Client: Which surface of the target does this nanobody cover? The target is the protein component of bacterial ribonuclease P.

Target: MSGASRQHTYRRRHRLRLAREYAAVSRARLKKVEHPLVVQACITDQPEPRLGLSIGRRVGNAVARNALKRRLREAFRLLRHEIPEPPGGGNYDLVISARPHDLLGSGAYRERIERAIAAIHLLASRRAGEQPAE

Starting nanobody: QLQLQESGPGLVKPSETLSLTCTVSGGSISRHFFLWGWIRQPPGKGLEWIGHISPTGKANYEPSLENRVTISVDTSKNQFSLKLSSVTAADTAVYYCARMYGEGYFDHRGQGTLVTVSS

The two are predicted to dock like this:
Amino acid sequence: MSGASRQHTYRRRHRLRLAREYAAVSRARLKKVEHPLVVQACITDQPEPRLGLSIGRRVGNAVARNALKRRLREAFRLLRHEIPEPPGGGNYDLVISARPHDLLGSGAYRERIERAIAAIHLLASRRAGEQPAE
Amino acid sequence: QLQLQESGPGLVKPSETLSLTCTVSGGSISRHFFLWGWIRQPPGKGLEWIGHISPTGKANYEPSLENRVTISVDTSKNQFSLKLSSVTAADTAVYYCARMYGEGYFDHRGQGTLVTVSS
């Protein structure tokens, strides 16, 4: 097992699997639209950030949806180590959905996910009462 | 691990320009997760946000400083900078560069460098 590859892996423990996990993300109301993506998050006590995908049939046929899912997972694999720690500790669970669009490169999705996470982190920090420098 | 280090002169004469550089190691400033900015702490006072810049070069500044401040980014050197013109004694402070995620919100900063404005 390569120690270098662990930093950018994407494994079963990084995935949301249960309907209640998706529901918890929705209930937290931490959301940012970065067209064509919609990113939602919640704060958890999980040891690492996790990803769930909600890619509906309106996005495209099965080939297009699977291609999109692969690129979103690749983006998450590369960025997950840089996701900021939520206020109060823990990690973010993320759910990504998409509006209909022409398929983008995985780098383009990564930039959108990064901007969305930054916005969500600011929102979470404000809700937790963190004080900015004035 | 991410580290930020300020560099620049610690003494600046009134009316001149304060100029500082922040060197980032252990992470890339070209990522879109964060903004890169400057905060300061005048003697006996709290932290004040000066401004920040995105990796693509879009800057935002504290309105009261806007006409005197320029923040620049050089992604090839993994550095960003502060220029504050027409300084007075009121600009004496410890200056920190920081990784930011909103106006005045940061999760990492440098050790700080004291800049004194004095004749």

Consultant: It covers part of the target's C-terminal helix, the tail beyond it, and a neighboring patch around Glu82 and Pro84. All structures and binding effects here are computed, and none is measured. Numbering runs sequentially along each chain, without an antibody scheme.

Client: What does Arg31→Thr do in the binder's CDR1?

Consultant: The modelled interface improves. Arginine forms a salt bridge with target Glu82 but lies near target Arg110, whereas threonine just grazes Glu82 and Glu114. Relief of charge repulsion may outweigh the lost bridge. This variant becomes the parent sequence, the basis for further changes.

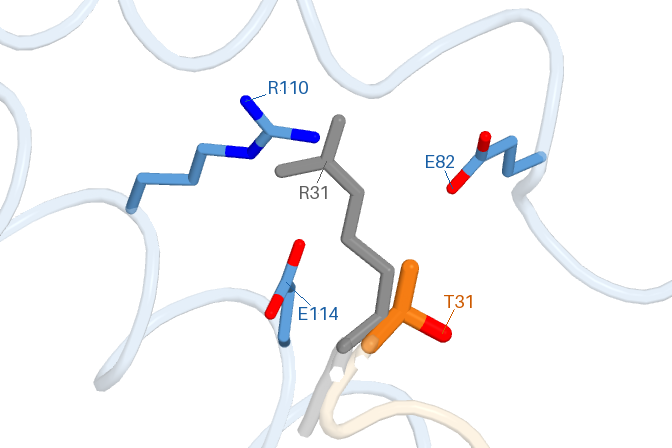
Arg31→Thr beside target Glu82, Arg110 and Glu114, with the old side chain gray, the new one orange and target residues blue. Throughout, dashed lines are the polar contacts of just the one model drawn; some don't hold up in repeat predictions, and the text doesn't count them.

Client: And Gly102→Glu/Gly104→Ala in CDR3?

Consultant: That scores far below the parent sequence. Gly102 originally brushes target Leu122, and Gly104 shares a backbone hydrogen bond with target Ala133. The variant cannot be placed reliably, and either change could be responsible.

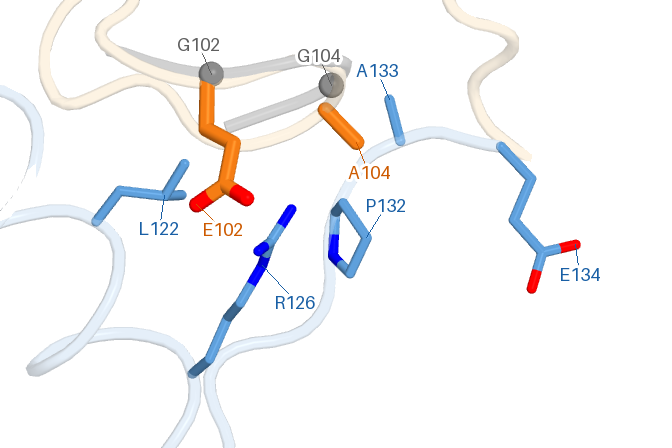
Gly102→Glu/Gly104→Ala overlaid on the parent pose, near target Leu122 and Ala133.

Client: What about Tyr101→Gln in the same loop?

Consultant: The modelled interface deteriorates sharply. Tyrosine rests against target His121, Leu122 and Ser125 and hydrogen-bonds to Ser125 and Glu130. With glutamine the pose is uncertain, perhaps because the ring's broad packing surface is gone.

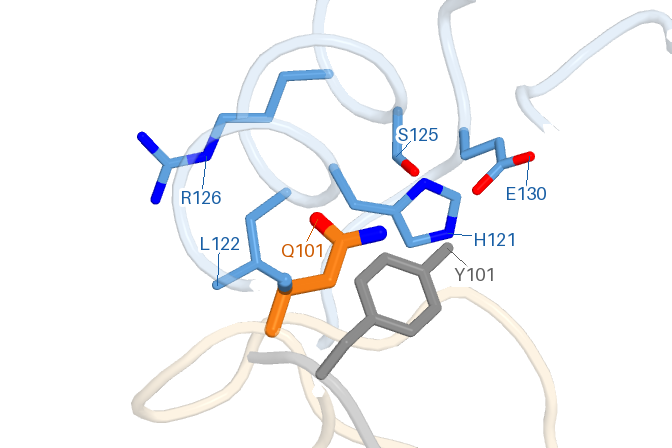
Tyr101→Gln with target His121, Leu122, Ser125 and Glu130.

Client: How does Gly102→Asp fare?

Consultant: It scores far lower, with no dependable arrangement of the complex. Replacing glycine puts bulk and charge near the target's hydrophobic Leu122, and either might be unwelcome.

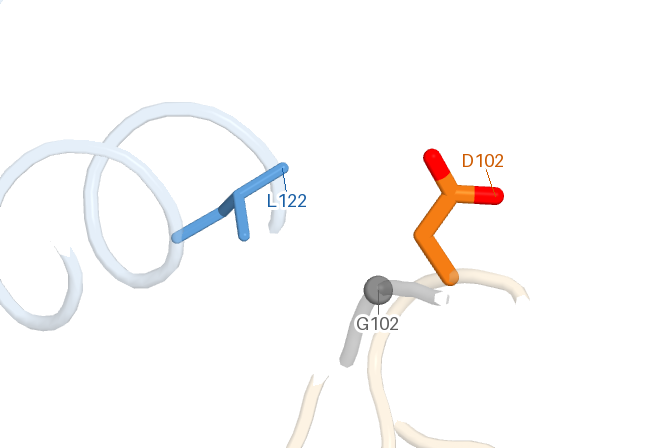
Gly102→Asp beside target Leu122.

Client: Back in CDR1, what follows from His32→Arg?

Consultant: It scores below the parent sequence. Histidine lies against target Glu111 and Glu114, hydrogen-bonding to the latter through both backbone and side chain. Arginine gains a salt bridge to Glu111 but loses those bonds, apparently a poor trade.

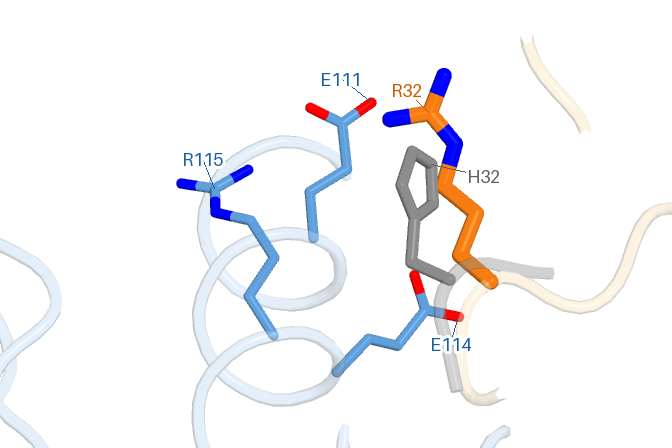
His32→Arg with target Glu111, Glu114 and Arg115.

Client: Suppose both loops change, with Phe33→Ile/Tyr101→Gln?

Consultant: The modelled interface deteriorates greatly, leaving the new contacts uncertain. In the parent sequence, Phe33 nestles among target Leu79, Glu82, Ile83, Pro84, Glu114 and Ile117. Since Tyr101→Gln alone causes a large drop, this says little about isoleucine.

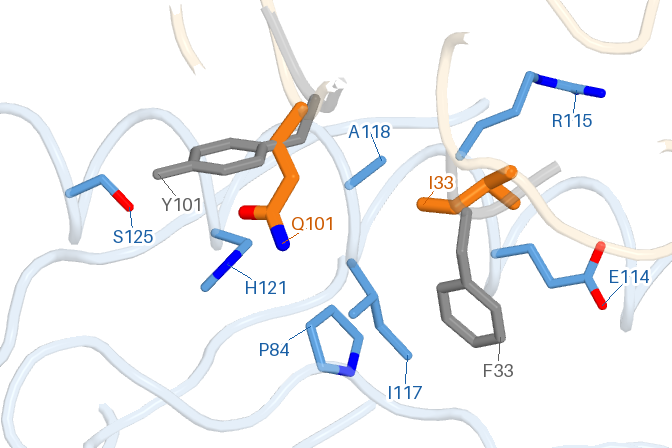
Phe33→Ile/Tyr101→Gln overlaid on the parent pose, near target Pro84, Ile117 and His121.

Client: And Gly104→Ala by itself?

Consultant: It falls far below the parent sequence and has no trustworthy pose. Even a methyl group may crowd the target's tail or disfavor the backbone shape that bonds to Ala133.

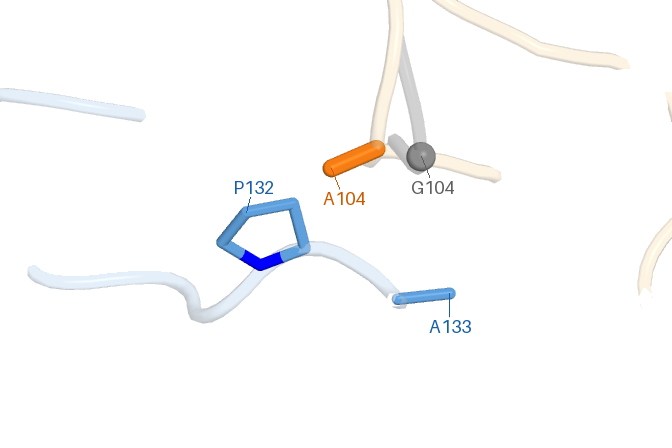
Gly104→Ala overlaid on the parent pose, beside target Pro132 and Ala133.

Client: What about Phe33→Ile by itself?

Consultant: This scores above the parent sequence and is carried forward. Isoleucine keeps the packing against target Glu82, Pro84, Glu114 and Ile117 while giving up Leu79 and Ile83. A smaller hydrophobic group may fit more comfortably, though the contacts alone do not explain the gain.

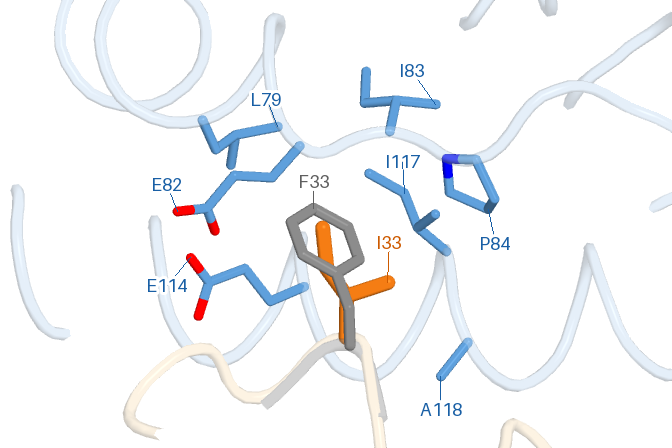
Phe33→Ile among target Leu79, Glu82, Ile83, Pro84, Glu114 and Ile117.

Client: How does Thr31→His/Gly102→Val compare?

Consultant: It scores far lower, and its placement is unresolved. In the current parent sequence, Thr31 hydrogen-bonds to target Glu82. Histidine could disturb that bond, or valine could distort CDR3 near target Leu122; the effects cannot be separated.

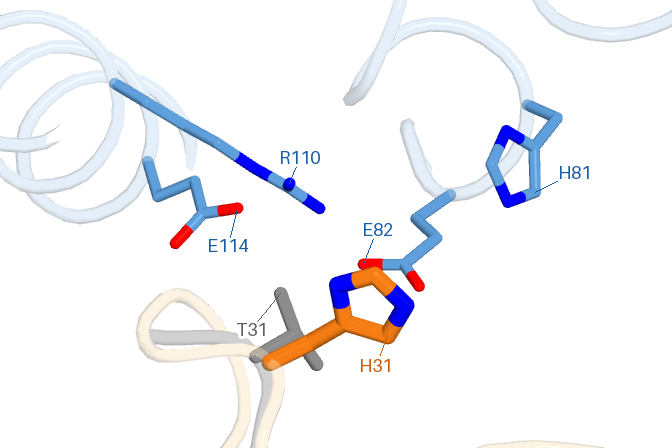
Thr31→His overlaid on the parent pose, near target Glu82, Arg110 and Glu114.

Client: What happens with Thr31→Lys/His32→Trp?

Consultant: The modelled interface deteriorates severely, with no clear pose. The replaced residues hydrogen-bond to target Glu82 and Glu114, respectively. Lysine may restore repulsion with target Arg110, and tryptophan may be too bulky, but neither is tested alone.

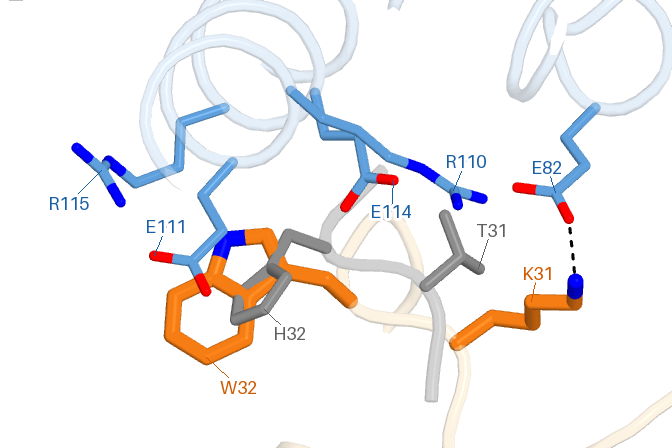
Thr31→Lys/His32→Trp with target Glu82, Arg110, Glu111 and Glu114.

Client: And Tyr105→Val in CDR3?

Consultant: That lands far below the parent sequence. Tyrosine spans target Leu122, Arg126, Glu130 and Pro132, touching both helix and tail. Valine's contacts cannot be assigned, but it is probably too short to do the same.

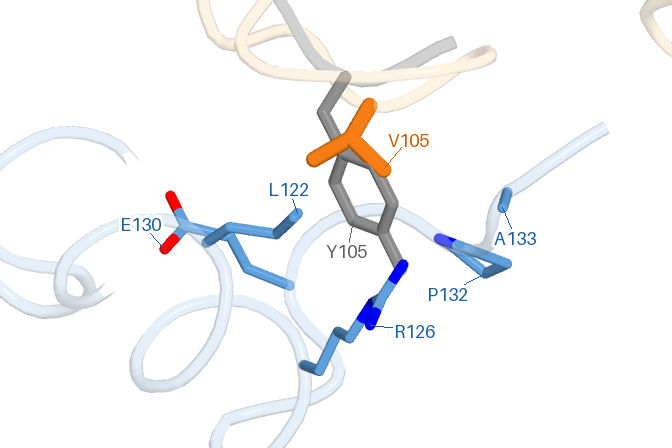
Tyr105→Val with target Leu122, Arg126, Glu130 and Pro132.

Client: What does Tyr105→Asn give?

Consultant: It also scores far lower, without a credible pose. A small polar amide seems no substitute for the ring's packing.

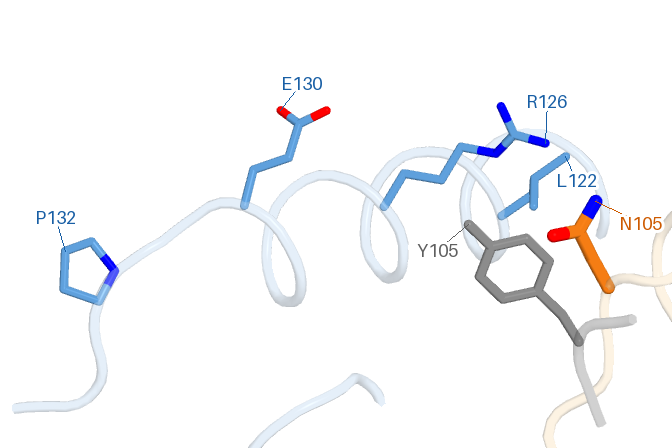
Tyr105→Asn beside target Leu122, Arg126, Glu130 and Pro132.

Client: How about Phe34→Leu in CDR1?

Consultant: The modelled interface deteriorates. Both side chains touch target Pro84, but neighboring contacts shift. Binder His32 gains contacts with target Leu79 and Glu82 while losing its Glu111 packing and its backbone bond to Glu114. Binder Thr31 also loses its bond to Glu82. The ring may therefore help position the loop.

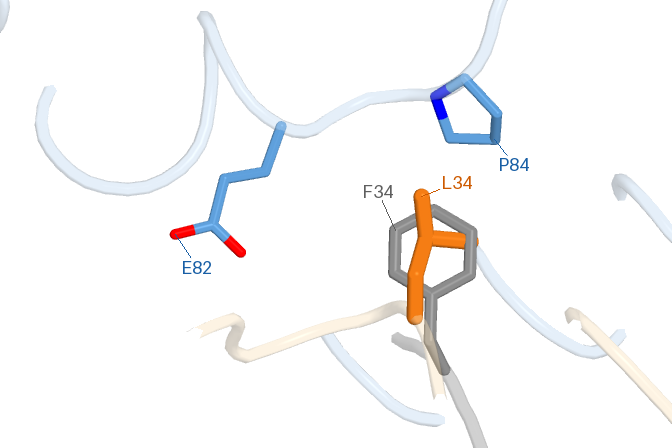
Phe34→Leu beside target Glu82 and Pro84.

Client: Where does Gly102→Leu rank?

Consultant: Far below the parent sequence, with its position on the target in doubt. Leucine could in principle pair with target Leu122, yet it fares badly, as aspartate does. That suggests a need for glycine's small size or backbone freedom.

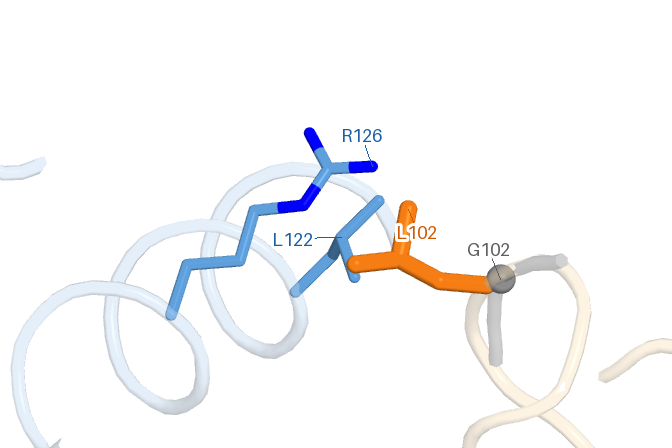
Gly102→Leu overlaid on the parent pose, near target Leu122 and Arg126.

Client: And Tyr105→Trp?

Consultant: It scores below the parent sequence, though less drastically than valine or asparagine. Tryptophan keeps tyrosine's partners and adds target Ser125 and Gln131. However, binder Tyr101 switches its hydrogen bond from Glu130 to Ser125, and binder Ile33 loses contact with Pro84. The larger ring may shift how the nanobody sits.

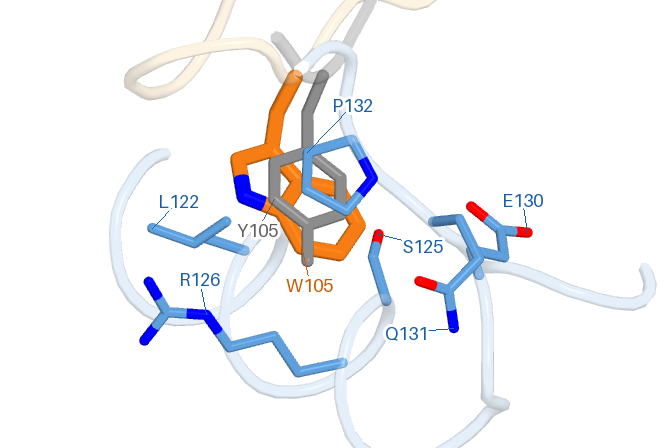
Tyr105→Trp among target Leu122, Ser125, Arg126, Glu130, Gln131 and Pro132.

Client: What is the effect of Gly104→Leu?

Consultant: The modelled interface deteriorates greatly, and no reliable geometry emerges. As with alanine, a side chain probably interferes with the backbone pairing to target Ala133.

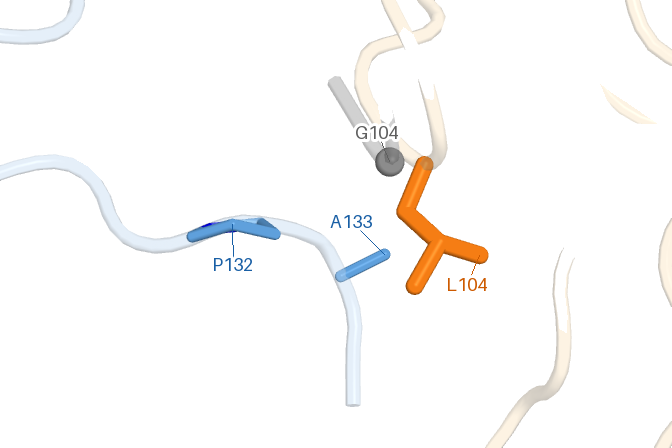
Gly104→Leu beside target Pro132 and Ala133.

Client: What about Ile33→Arg?

Consultant: It scores far lower and cannot be positioned with confidence. Although target Glu82 and Glu114 are nearby, isoleucine also meets nonpolar Pro84 and Ile117, a setting that likely suits a long, charged side chain poorly.

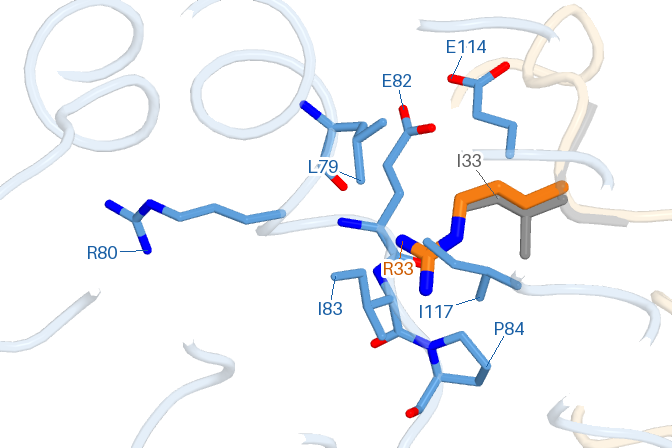
Ile33→Arg overlaid on the parent pose, among target Glu82, Pro84, Glu114 and Ile117.

Client: And Phe34→Tyr/Tyr101→Phe?

Consultant: The modelled interface improves, and both changes are kept. Tyr34 still lies against target Pro84 and adds a hydrogen bond to the backbone of Glu82. Phe101 loses the bond to target Glu130 but preserves packing with His121, Leu122 and Ser125, suggesting that the ring matters more than the hydroxyl. Binder Ile33 loses its Pro84 contact. Neither change can be credited alone.

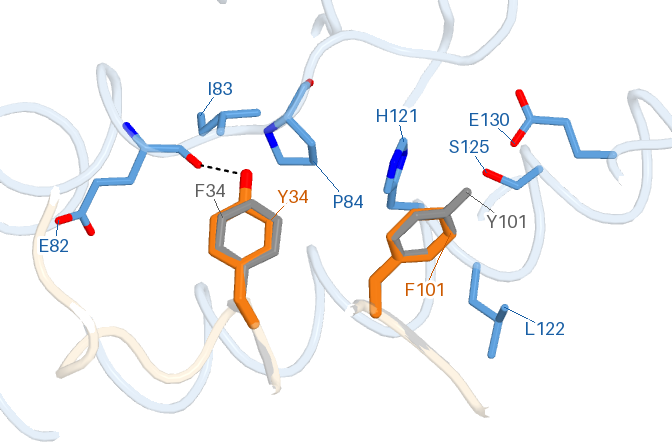
Phe34→Tyr/Tyr101→Phe with target Glu82, Pro84, His121, Leu122, Ser125 and Glu130.

Client: Which design is best overall?

Consultant: The one carrying Arg31→Thr/Phe33→Ile/Phe34→Tyr/Tyr101→Phe. It scores far above the start, with a confidently predicted interface.

Final nanobody: QLQLQESGPGLVKPSETLSLTCTVSGGSISTHIYLWGWIRQPPGKGLEWIGHISPTGKANYEPSLENRVTISVDTSKNQFSLKLSSVTAADTAVYYCARMFGEGYFDHRGQGTLVTVSS

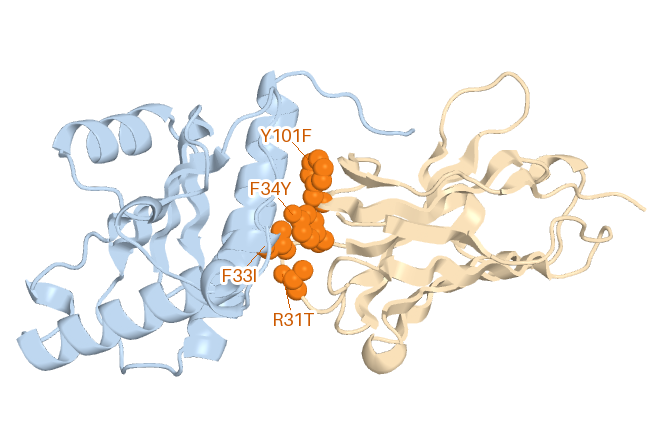
The final complex, with the target pale blue, the binder pale orange and side chains that differ from the start as orange spheres.

Client: So what does this target want from a binder?

Consultant: In CDR1, the predictions favor threonine at 31 and histidine at 32, offering hydrogen bonds to the acidic patch of target Glu82 and Glu114. They prefer a compact hydrophobic residue at 33 against target Ile117, and an aromatic ring at 34 against target Pro84, where tyrosine can also reach the Glu82 backbone.

In CDR3, they favor a ring at 101 and tyrosine at 105, both against target Leu122, with glycine at 102 and 104. The target's tail pairs with the backbones of binder Gly104 and framework Leu47, while Leu47 and Trp49 pack against its Ala133; those framework positions are untested.

The predictions argue against replacing either glycine, removing the rings at 34, 101 or 105, enlarging 105 to tryptophan, or placing arginine at 31, 32 or 33 merely because glutamates are nearby.